Nanobody variants against an RNase H type-1 domain-containing protein from the Microgenomates group

Target sequence: MPERGQVTTKPFTFRIHTDGGARGNPGPAAIGVIISGSGSQTNPGLQVRVRHSAFIGETTNNVAEYTAVREALYRFKEILSEKKLDPESVRVVFFLDSTLVVNQLNGTFKVKDPVLRELLFSIRTLEEGVGGISYTYVPRESNREADQLVNLALDKALYT

Starting nanobody, numbered sequentially along the chain: QVQLQESGGGLVQPGGSLRLSCIASGRTSDIYPMGWFRQVPGKERTFVSGIAWKLDSTYYVNSVKGRFTISRDRAKNTVYLQMNSLKPEDTAVYYCAAFVPLRVYSYWGQGTQVTVSS

Predicted structure:
Amino acid sequence: MPERGQVTTKPFTFRIHTDGGARGNPGPAAIGVIISGSGSQTNPGLQVRVRHSAFIGETTNNVAEYTAVREALYRFKEILSEKKLDPESVRVVFFLDSTLVVNQLNGTFKVKDPVLRELLFSIRTLEEGVGGISYTYVPRESNREADQLVNLALDKALYT
Amino acid sequence: QVQLQESGGGLVQPGGSLRLSCIASGRTSDIYPMGWFRQVPGKERTFVSGIAWKLDSTYYVNSVKGRFTISRDRAKNTVYLQMNSLKPEDTAVYYCAAFVPLRVYSYWGQGTQVTVSS
Repeated sequence: MPERGQVTTKPFTFRIHTDGGARGNPGPAAIGVIISGSGSQTNPGLQVRVRHSAFIGETTNNVAEYTAVREALYRFKEILSEKKLDPESVRVVFFLDSTLVVNQLNGTFKVKDPVLRELLFSIRTLEEGVGGISYTYVPRESNREADQLVNLALDKALYT
Repeated sequence: QVQLQESGGGLVQPGGSLRLSCIASGRTSDIYPMGWFRQVPGKERTFVSGIAWKLDSTYYVNSVKGRFTISRDRAKNTVYLQMNSLKPEDTAVYYCAAFVPLRVYSYWGQGTQVTVSS
């Protein structure tokens, strides 16, 4: 029956940069999220680029980093629904500039802080059903756009 | 604001079953997780199970997989936890939790006691 080539088997890959930070630890905090996806054999012209930032109130740097990942997963799943993409056929690579958080998200390090454990639970629930998710460290200079979104959200909340 | 009210706890023998309910009022998210935590006196609350039901995403800690089932009735704004093959170590106060967009901390119910004892 399928004599011609099937173009539906190659997964659509998303690249997600997140950053979260506080001014003070704890202090006013914000998140920055950049979601990019492009080019699959199923959808050769499909392009996705979403930028999201938000002030998240008073908290710590690590809580902000986790919150950024949770919010990114939320927005990512909204995108999948809007674009009618099957989550099981999709791959996601997250890029963060914290080795501690990357190792915690990958399951290499245990998480003991109760607030971070609540956030991790929400992240794990949002990960379910997606074909593949990985978390990768990048240096801060390679996470510049996400960092700029954090600073813009903080400046907007604190000074306007 | 989200308000959560749990029910369905009680005393049950090992091997028995209970069904917990959590009725939510206020704004909840079809995508953001809702679910259950439990707490034994003197210890931290721990995760049990969560659901982000629009995407049919469910999560269970290993100790309850195959025994507990989480579900949601959207029309009643209610989350359920069916607990089968209960063991004494499942004894705890069970709390319903809801996460909403951009809120770091979850909303919590007041808890329902589950006791598994001979």

All structures and binding effects described here were predicted by computation, not measured.

1. The first variant was Tyr32Leu/Gly50Thr. Binder Tyr32, in CDR1, hydrogen-bonded to target Glu71 and lay against Tyr74, while Gly50 in CDR2 only grazed target Thr125. With these edits, the complex was predicted to be far less stable, so the starting design remained the baseline. No reliable binding arrangement emerged. Leucine cannot make the tyrosine's hydrogen bond, and threonine may not have fitted the space left by glycine, but either edit could have been responsible.

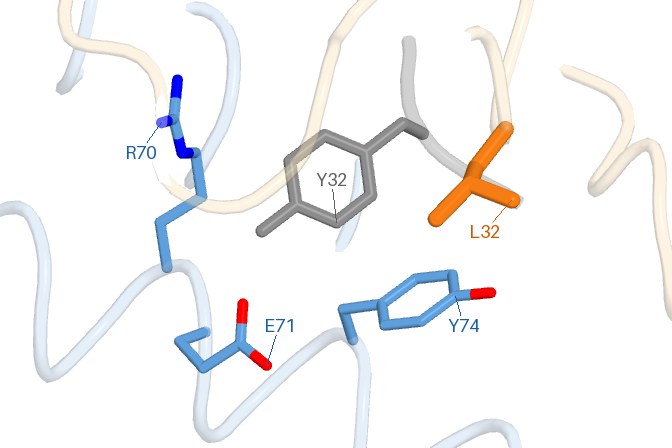
Tyr32Leu near target Arg70, Glu71 and Tyr74, with the old side chain gray, the new one orange and target residues blue. The close-ups each come from a single predicted structure, whose polar contacts are dashed; the text counts only contacts that most of the models share.

2. Next came Pro33Asn/Leu55Phe. Binder Pro33 (CDR1) rested on the target's helical Thr125 and Leu126, and Leu55 (CDR2) touched target Lys77. In silico, affinity improved greatly, and this variant became the baseline. Asn33 hydrogen-bonded to the side chain and backbone of target Ser122 and still touched Leu126, while Phe55 spread across target Tyr74, Lys77, Glu78 and Leu126. A polar partner for the serine and a broader nonpolar face could both have helped.

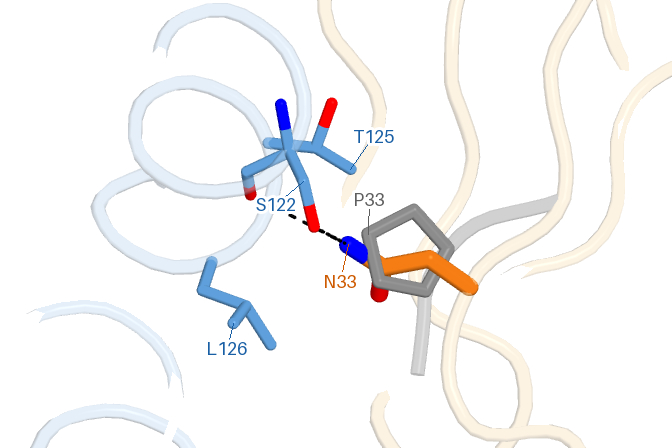
Pro33Asn beside target Ser122, Thr125 and Leu126.

3. Leu102Phe changed a CDR3 residue that touched target Ala54, on a strand, and Glu71, to which its backbone also hydrogen-bonded. Predicted binding was on par with the baseline, which was kept. The ring preserved those interactions and reached target His52, but binder Asn33 lost contact with Leu126, and binder Val104 with Ile56. The gains and losses may have cancelled.

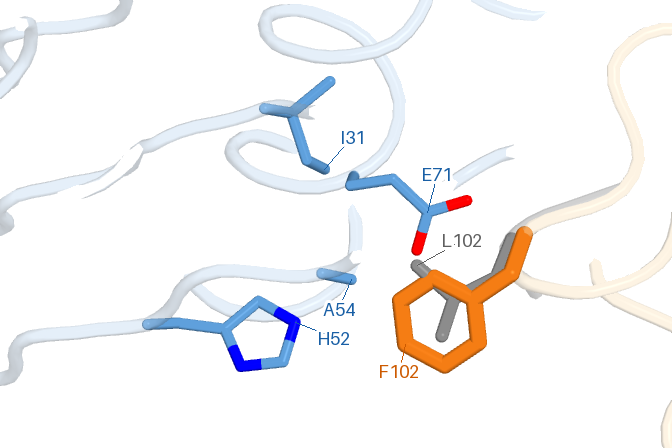
Leu102Phe with target Ile31, His52, Ala54 and Glu71.

4. Tyr32Phe/Phe55Tyr removed a hydroxyl from one ring and added one to another. In the baseline, Tyr32 hydrogen-bonded to target Arg70 and Glu71 and leaned on Arg70 and Tyr74; Phe55 covered Tyr74, Lys77, Glu78 and Leu126. The modelled complex was about as stable as before, and the edits were not kept. Phe32 touched target Arg70, Tyr74 and Leu126, Tyr55 retained only Lys77, and binder Pro101 met Tyr74. The Tyr32 hydrogen bonds therefore looked dispensable, although opposing effects could have been hidden in the pair.

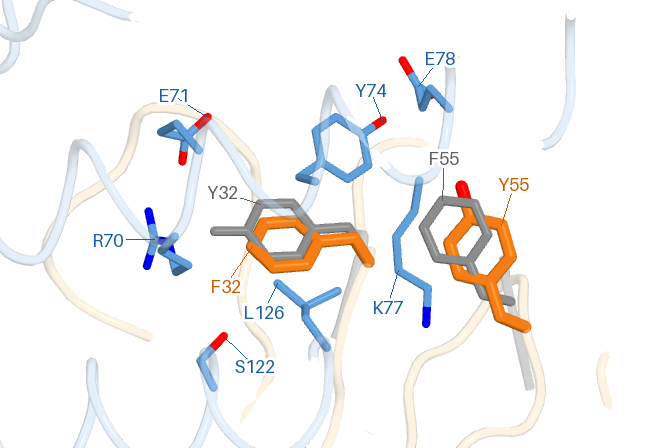
Tyr32Phe/Phe55Tyr amid target Arg70, Glu71, Tyr74, Lys77, Glu78, Ser122 and Leu126.

5. In Tyr59Ile/Pro101Leu, the original CDR2 tyrosine lay along target Arg124, Thr125 and Glu128, and the CDR3 proline only brushed Glu71. Computed affinity declined sharply relative to the baseline, and both edits were dropped. Ile59 kept Arg124 and Thr125 but missed Glu128, while Leu101 reached Tyr74. Losing either the tyrosine's reach or the proline's restraint on the loop could have been costly.

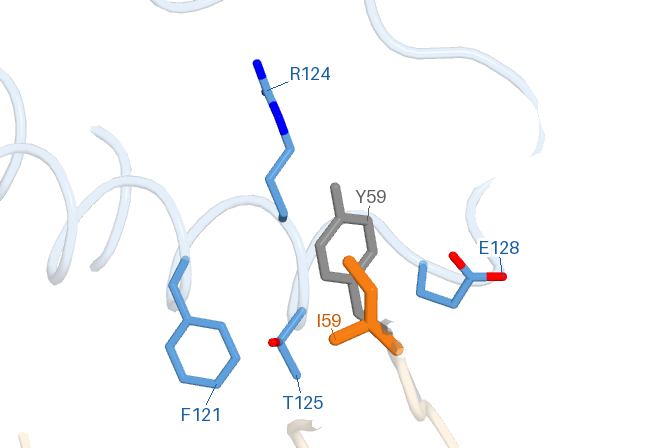
Tyr59Ile against target Phe121, Arg124, Thr125 and Glu128.

6. Tyr32Glu/Asn33Thr altered neighboring CDR1 residues. Tyr32 engaged target Arg70, Glu71 and Tyr74, and Asn33 bonded to Ser122 and touched Leu126. The variant was expected to bind more strongly and became the baseline. Glu32 formed a salt bridge with target Arg70 and stayed against Tyr74, though it sat near the like-charged Glu71. Thr33 kept the bond to the Ser122 side chain and the Leu126 contact. The salt bridge plausibly outweighed the repulsion, but the threonine may also have contributed.

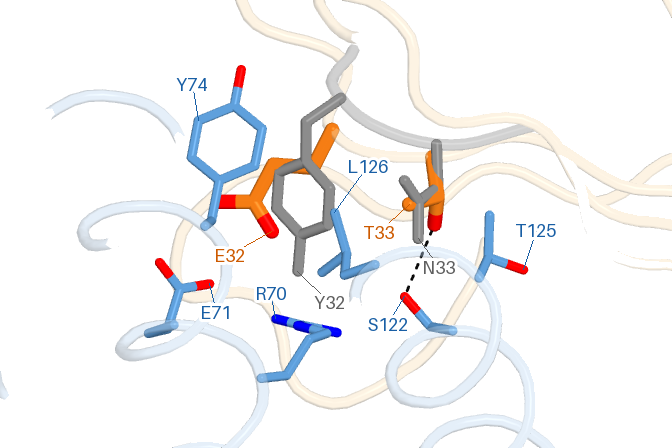
Tyr32Glu/Asn33Thr facing target Arg70, Glu71, Tyr74, Ser122, Thr125 and Leu126.

7. Phe55Leu put the original residue back in place of the binder ring that spanned target Tyr74, Lys77, Glu78 and Leu126. This edit made the predicted complex much less stable, so Phe55 stayed. Leucine reached only Tyr74 and Lys77, and binder Tyr59 and Leu102 also lost some contact. As a single edit, it showed that phenylalanine mattered in this baseline, probably because its broad ring covered more of the helical surface.

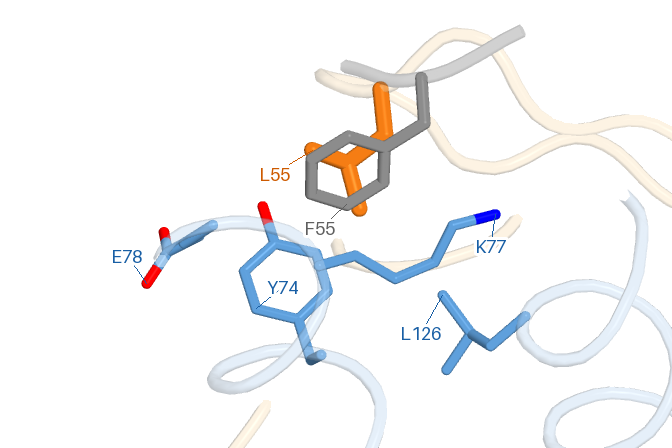
Phe55Leu next to target Tyr74, Lys77, Glu78 and Leu126.

8. Tyr105Arg/Ser106Arg added positive charge to CDR3, where Tyr105 rested on target Val115 and Ser106 hydrogen-bonded to Glu118. Calculated affinity fell below that of the baseline, and the pair was discarded. Arg106 made a salt bridge with Glu118, but Arg105 found no lasting partner. An exposed charge pair may have been too little to repay the lost hydrophobic contact, though neither edit was tested alone.

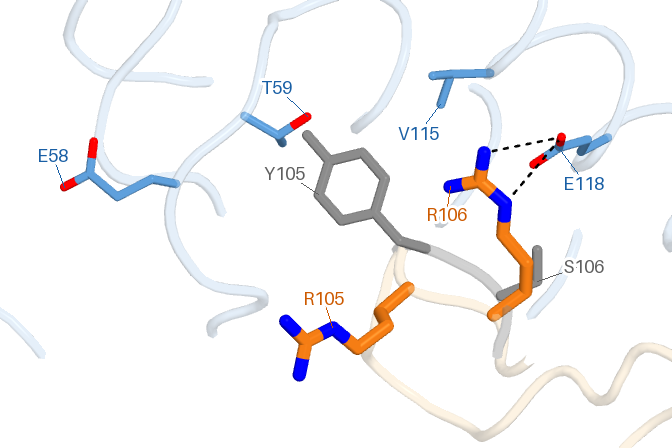
Tyr105Arg/Ser106Arg with target Glu58, Thr59, Val115 and Glu118.

9. Tyr59Gln replaced a binder ring that by now stretched over target Phe121, Arg124, Thr125 and Glu128, from a helix into the adjoining loop. Binding was predicted to be weaker, and the baseline stood. Gln59 touched Thr125 and hydrogen-bonded to Glu128 but gave up Phe121 and Arg124. The new bond apparently could not replace the surface the ring had buried.

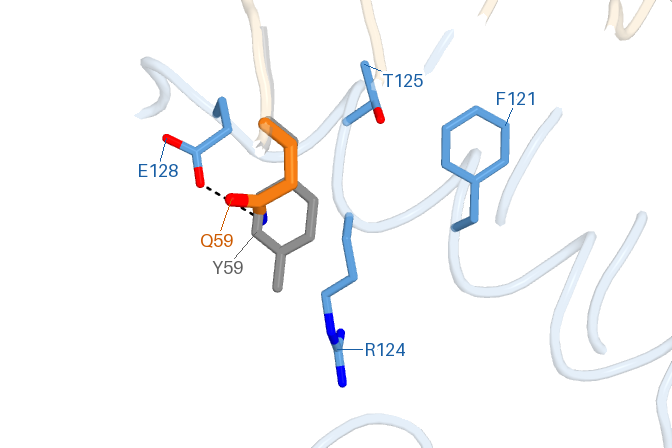
Tyr59Gln alongside target Phe121, Arg124, Thr125 and Glu128.

10. Tyr59Asp put a short acid in place of the same tyrosine, on target Phe121, Arg124, Thr125 and Glu128. The computed complex was far less stable, and the edit was rejected. The variant could not be placed on the target with confidence, so its contacts were unknown. Aspartate presumably lost the ring's coverage and may also have been repelled by Glu128, despite the nearby Arg124.

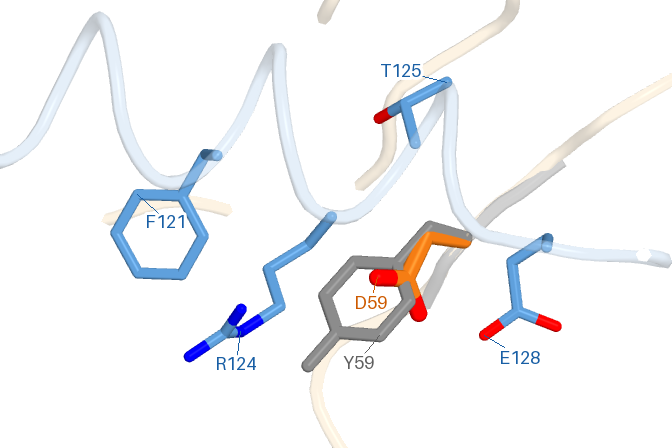
Tyr59Asp laid onto the baseline's pose, with target Phe121, Arg124, Thr125 and Glu128.

11. Leu102Trp enlarged the CDR3 residue that contacted target Ala54 and Glu71. In silico, affinity was level with the baseline, so leucine was retained. Trp102 added target Ile31, His52 and Arg75 to those partners, but its backbone bond to Glu71 disappeared, as did the contact between binder Tyr105 and target Val115. As with phenylalanine, the site seemed to accept extra bulk at the price of contacts elsewhere.

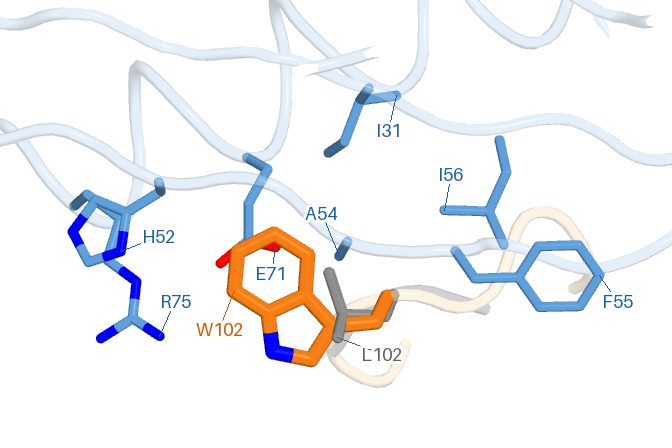
Leu102Trp among target Ile31, His52, Ala54, Phe55, Ile56, Glu71 and Arg75.

12. Phe99Lys changed a CDR3 ring nestled against target Arg70, Glu118, Leu119 and Ser122. The variant was expected to bind far more weakly than the baseline and was dropped. It yielded no trustworthy model of the complex. Lysine might in principle have paired with Glu118, but it more likely brought an unwelcome charge close to Leu119 and Arg70 while removing a well-fitting ring.

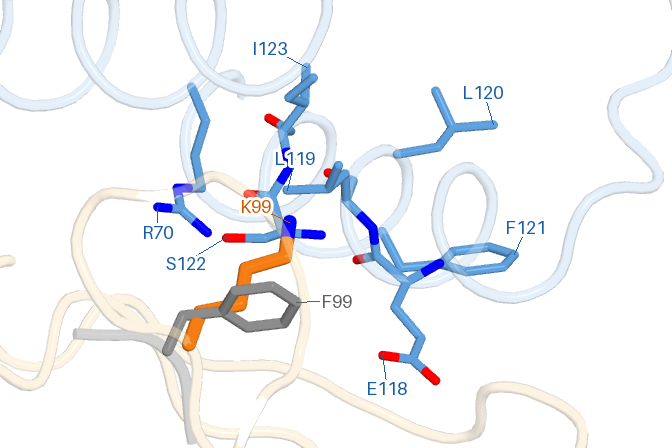
Phe99Lys laid onto the baseline's pose, near target Arg70 and the stretch from Glu118 to Ile123.

13. Ser106Asn lengthened the CDR3 side chain that hydrogen-bonded to target Glu118. With asparagine, the complex was predicted to be more stable, and this became the baseline. The bond to Glu118 persisted, and the new contacts appeared elsewhere: binder Lys54 met target Tyr74, the backbone of binder Val100 bonded to Arg70, and binder Val104 touched Thr67. The local contact did not explain the gain, but the amide may have let CDR3 settle better.

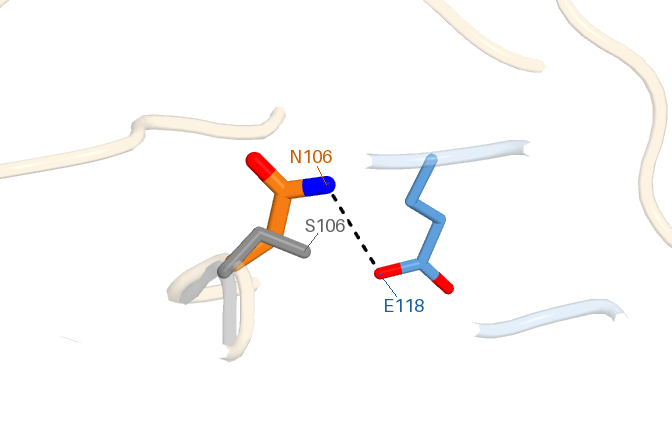
Ser106Asn beside target Glu118.

14. Phe55Leu/Val100Leu combined edits in CDR2 and CDR3. Binder Phe55 lay on target Tyr74, Lys77 and Glu78, and Val100 bonded to Arg70 through its backbone. Modelled affinity dropped steeply, leaving the baseline unchanged. Leu55 kept only Lys77, Leu100 merely skimmed Arg70 and Glu71, and binder Lys54 lost both its Tyr74 contact and a salt bridge to Glu78. Phe55Leu had been very costly alone in variant 7, so the effect of Val100Leu remained unclear.

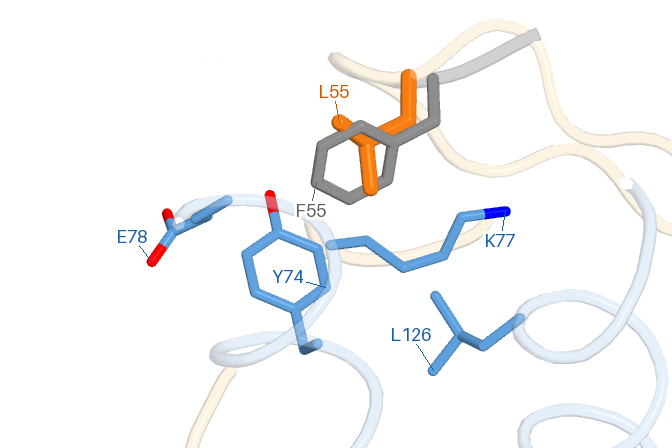
Phe55Leu near target Tyr74, Lys77, Glu78 and Leu126.

15. Tyr59Ser placed a small hydroxyl side chain where the binder's ring covered target Phe121, Arg124, Thr125 and Glu128. Weaker binding was predicted, and tyrosine was kept. Ser59 touched and hydrogen-bonded to Thr125 but reached none of the other residues. Together with the glutamine result, this suggested that the position depended on broad coverage more than on a hydrogen bond.

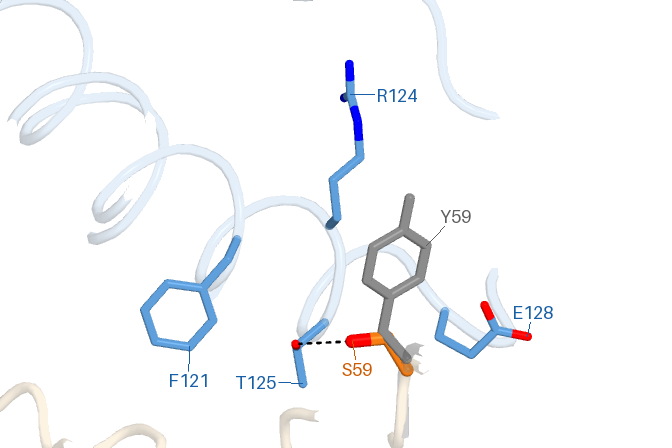
Tyr59Ser opposite target Phe121, Arg124, Thr125 and Glu128.

16. Leu102Ile swapped in an isomer for the leucine that touched target Ala54, Ile56 and Glu71 and bonded to Glu71 through its backbone. The complex came out less stable in the prediction, so the edit was not adopted. Ile102 made only glancing contact with target Phe55, Ile56 and Glu71, and the backbone bonds from binder residues 102 and 103 to Glu71 and Arg70 were lost. Since larger rings had been tolerated, branching next to the backbone was a likelier problem than size.

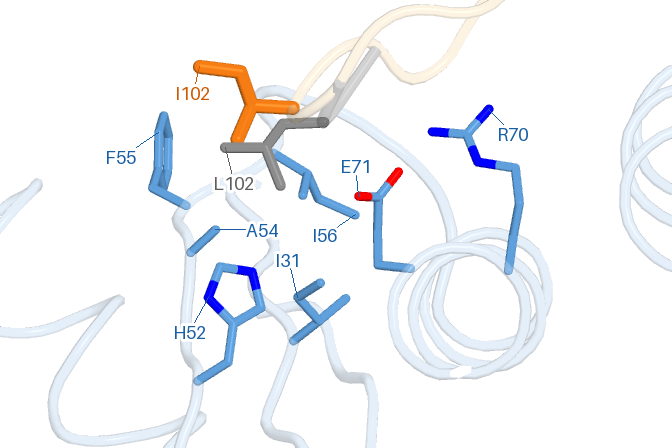
Leu102Ile with target Ile31, His52, Ala54, Phe55, Ile56, Arg70 and Glu71.

17. Glu32Phe/Phe99His changed two binder residues that met target Arg70. Glu32 formed a salt bridge with it and touched Tyr74, while Phe99 also contacted Glu118, Leu119 and Ser122. Computed affinity declined relative to the baseline, and the edits were discarded. Phe32 lay on Tyr74 and Leu126. His99 hydrogen-bonded to Arg70 and Ser122 but no longer reached Glu118 or Leu119, and binder Lys54 lost its salt bridge to Glu78. The lost charge pairs or the smaller, more polar ring at 99 could have caused the decline.

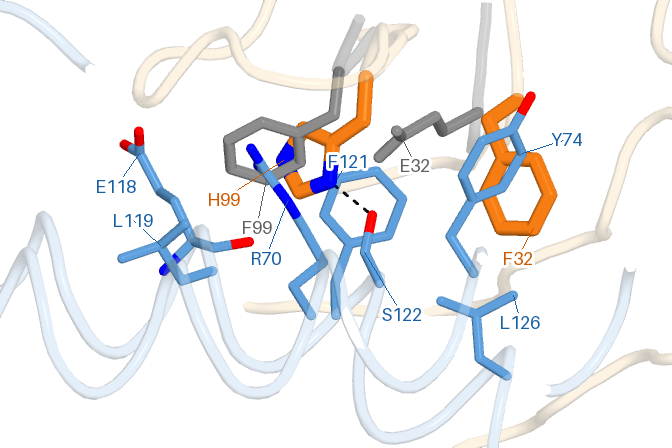
Glu32Phe/Phe99His near target Arg70, Tyr74, Glu118, Leu119, Phe121, Ser122 and Leu126.

The best design overall was variant 13, carrying Tyr32Glu/Pro33Thr/Leu55Phe/Ser106Asn. It was predicted to bind far better than the starting nanobody, with a confidently modelled interface.

Final sequence: QVQLQESGGGLVQPGGSLRLSCIASGRTSDIETMGWFRQVPGKERTFVSGIAWKFDSTYYVNSVKGRFTISRDRAKNTVYLQMNSLKPEDTAVYYCAAFVPLRVYNYWGQGTQVTVSS

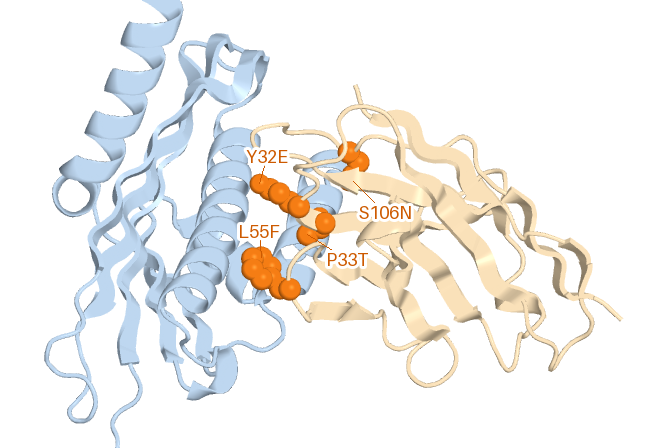
The whole final complex, with the target pale blue, the binder pale orange and the side chains that differ from the start as orange spheres.

Overall, the predictions favored aromatic rings against the target's helices: binder Phe55 over Tyr74, Lys77 and Glu78; Tyr59 along Phe121, Arg124, Thr125 and Glu128; and Phe99 against Arg70, Glu118, Leu119 and Ser122. Binder position 102, by target Ala54 and Glu71, did equally well with leucine, phenylalanine or tryptophan. Binder Val104 and Tyr105 supplied further nonpolar contact, with target Val63 and Val115 respectively.

Around these, the models preferred well-placed polar groups. Asparagine at binder position 106 suited target Glu118, and glutamate at 32 with threonine at 33, supported only as a pair, suited Arg70 and Ser122. The best design also had CDR3 backbone bonds to target Arg70 and Glu71, and salt bridges from binder Lys54 and framework Glu44 to target Glu78 and Arg117.

The predictions argued against leucine at binder position 55, smaller polar or acidic residues at 59, lysine at 99, isoleucine at 102, and paired arginines at 105 and 106. They generally favored keeping a well-seated ring at 55, 59 and 99 over trading it for a new hydrogen bond or charge.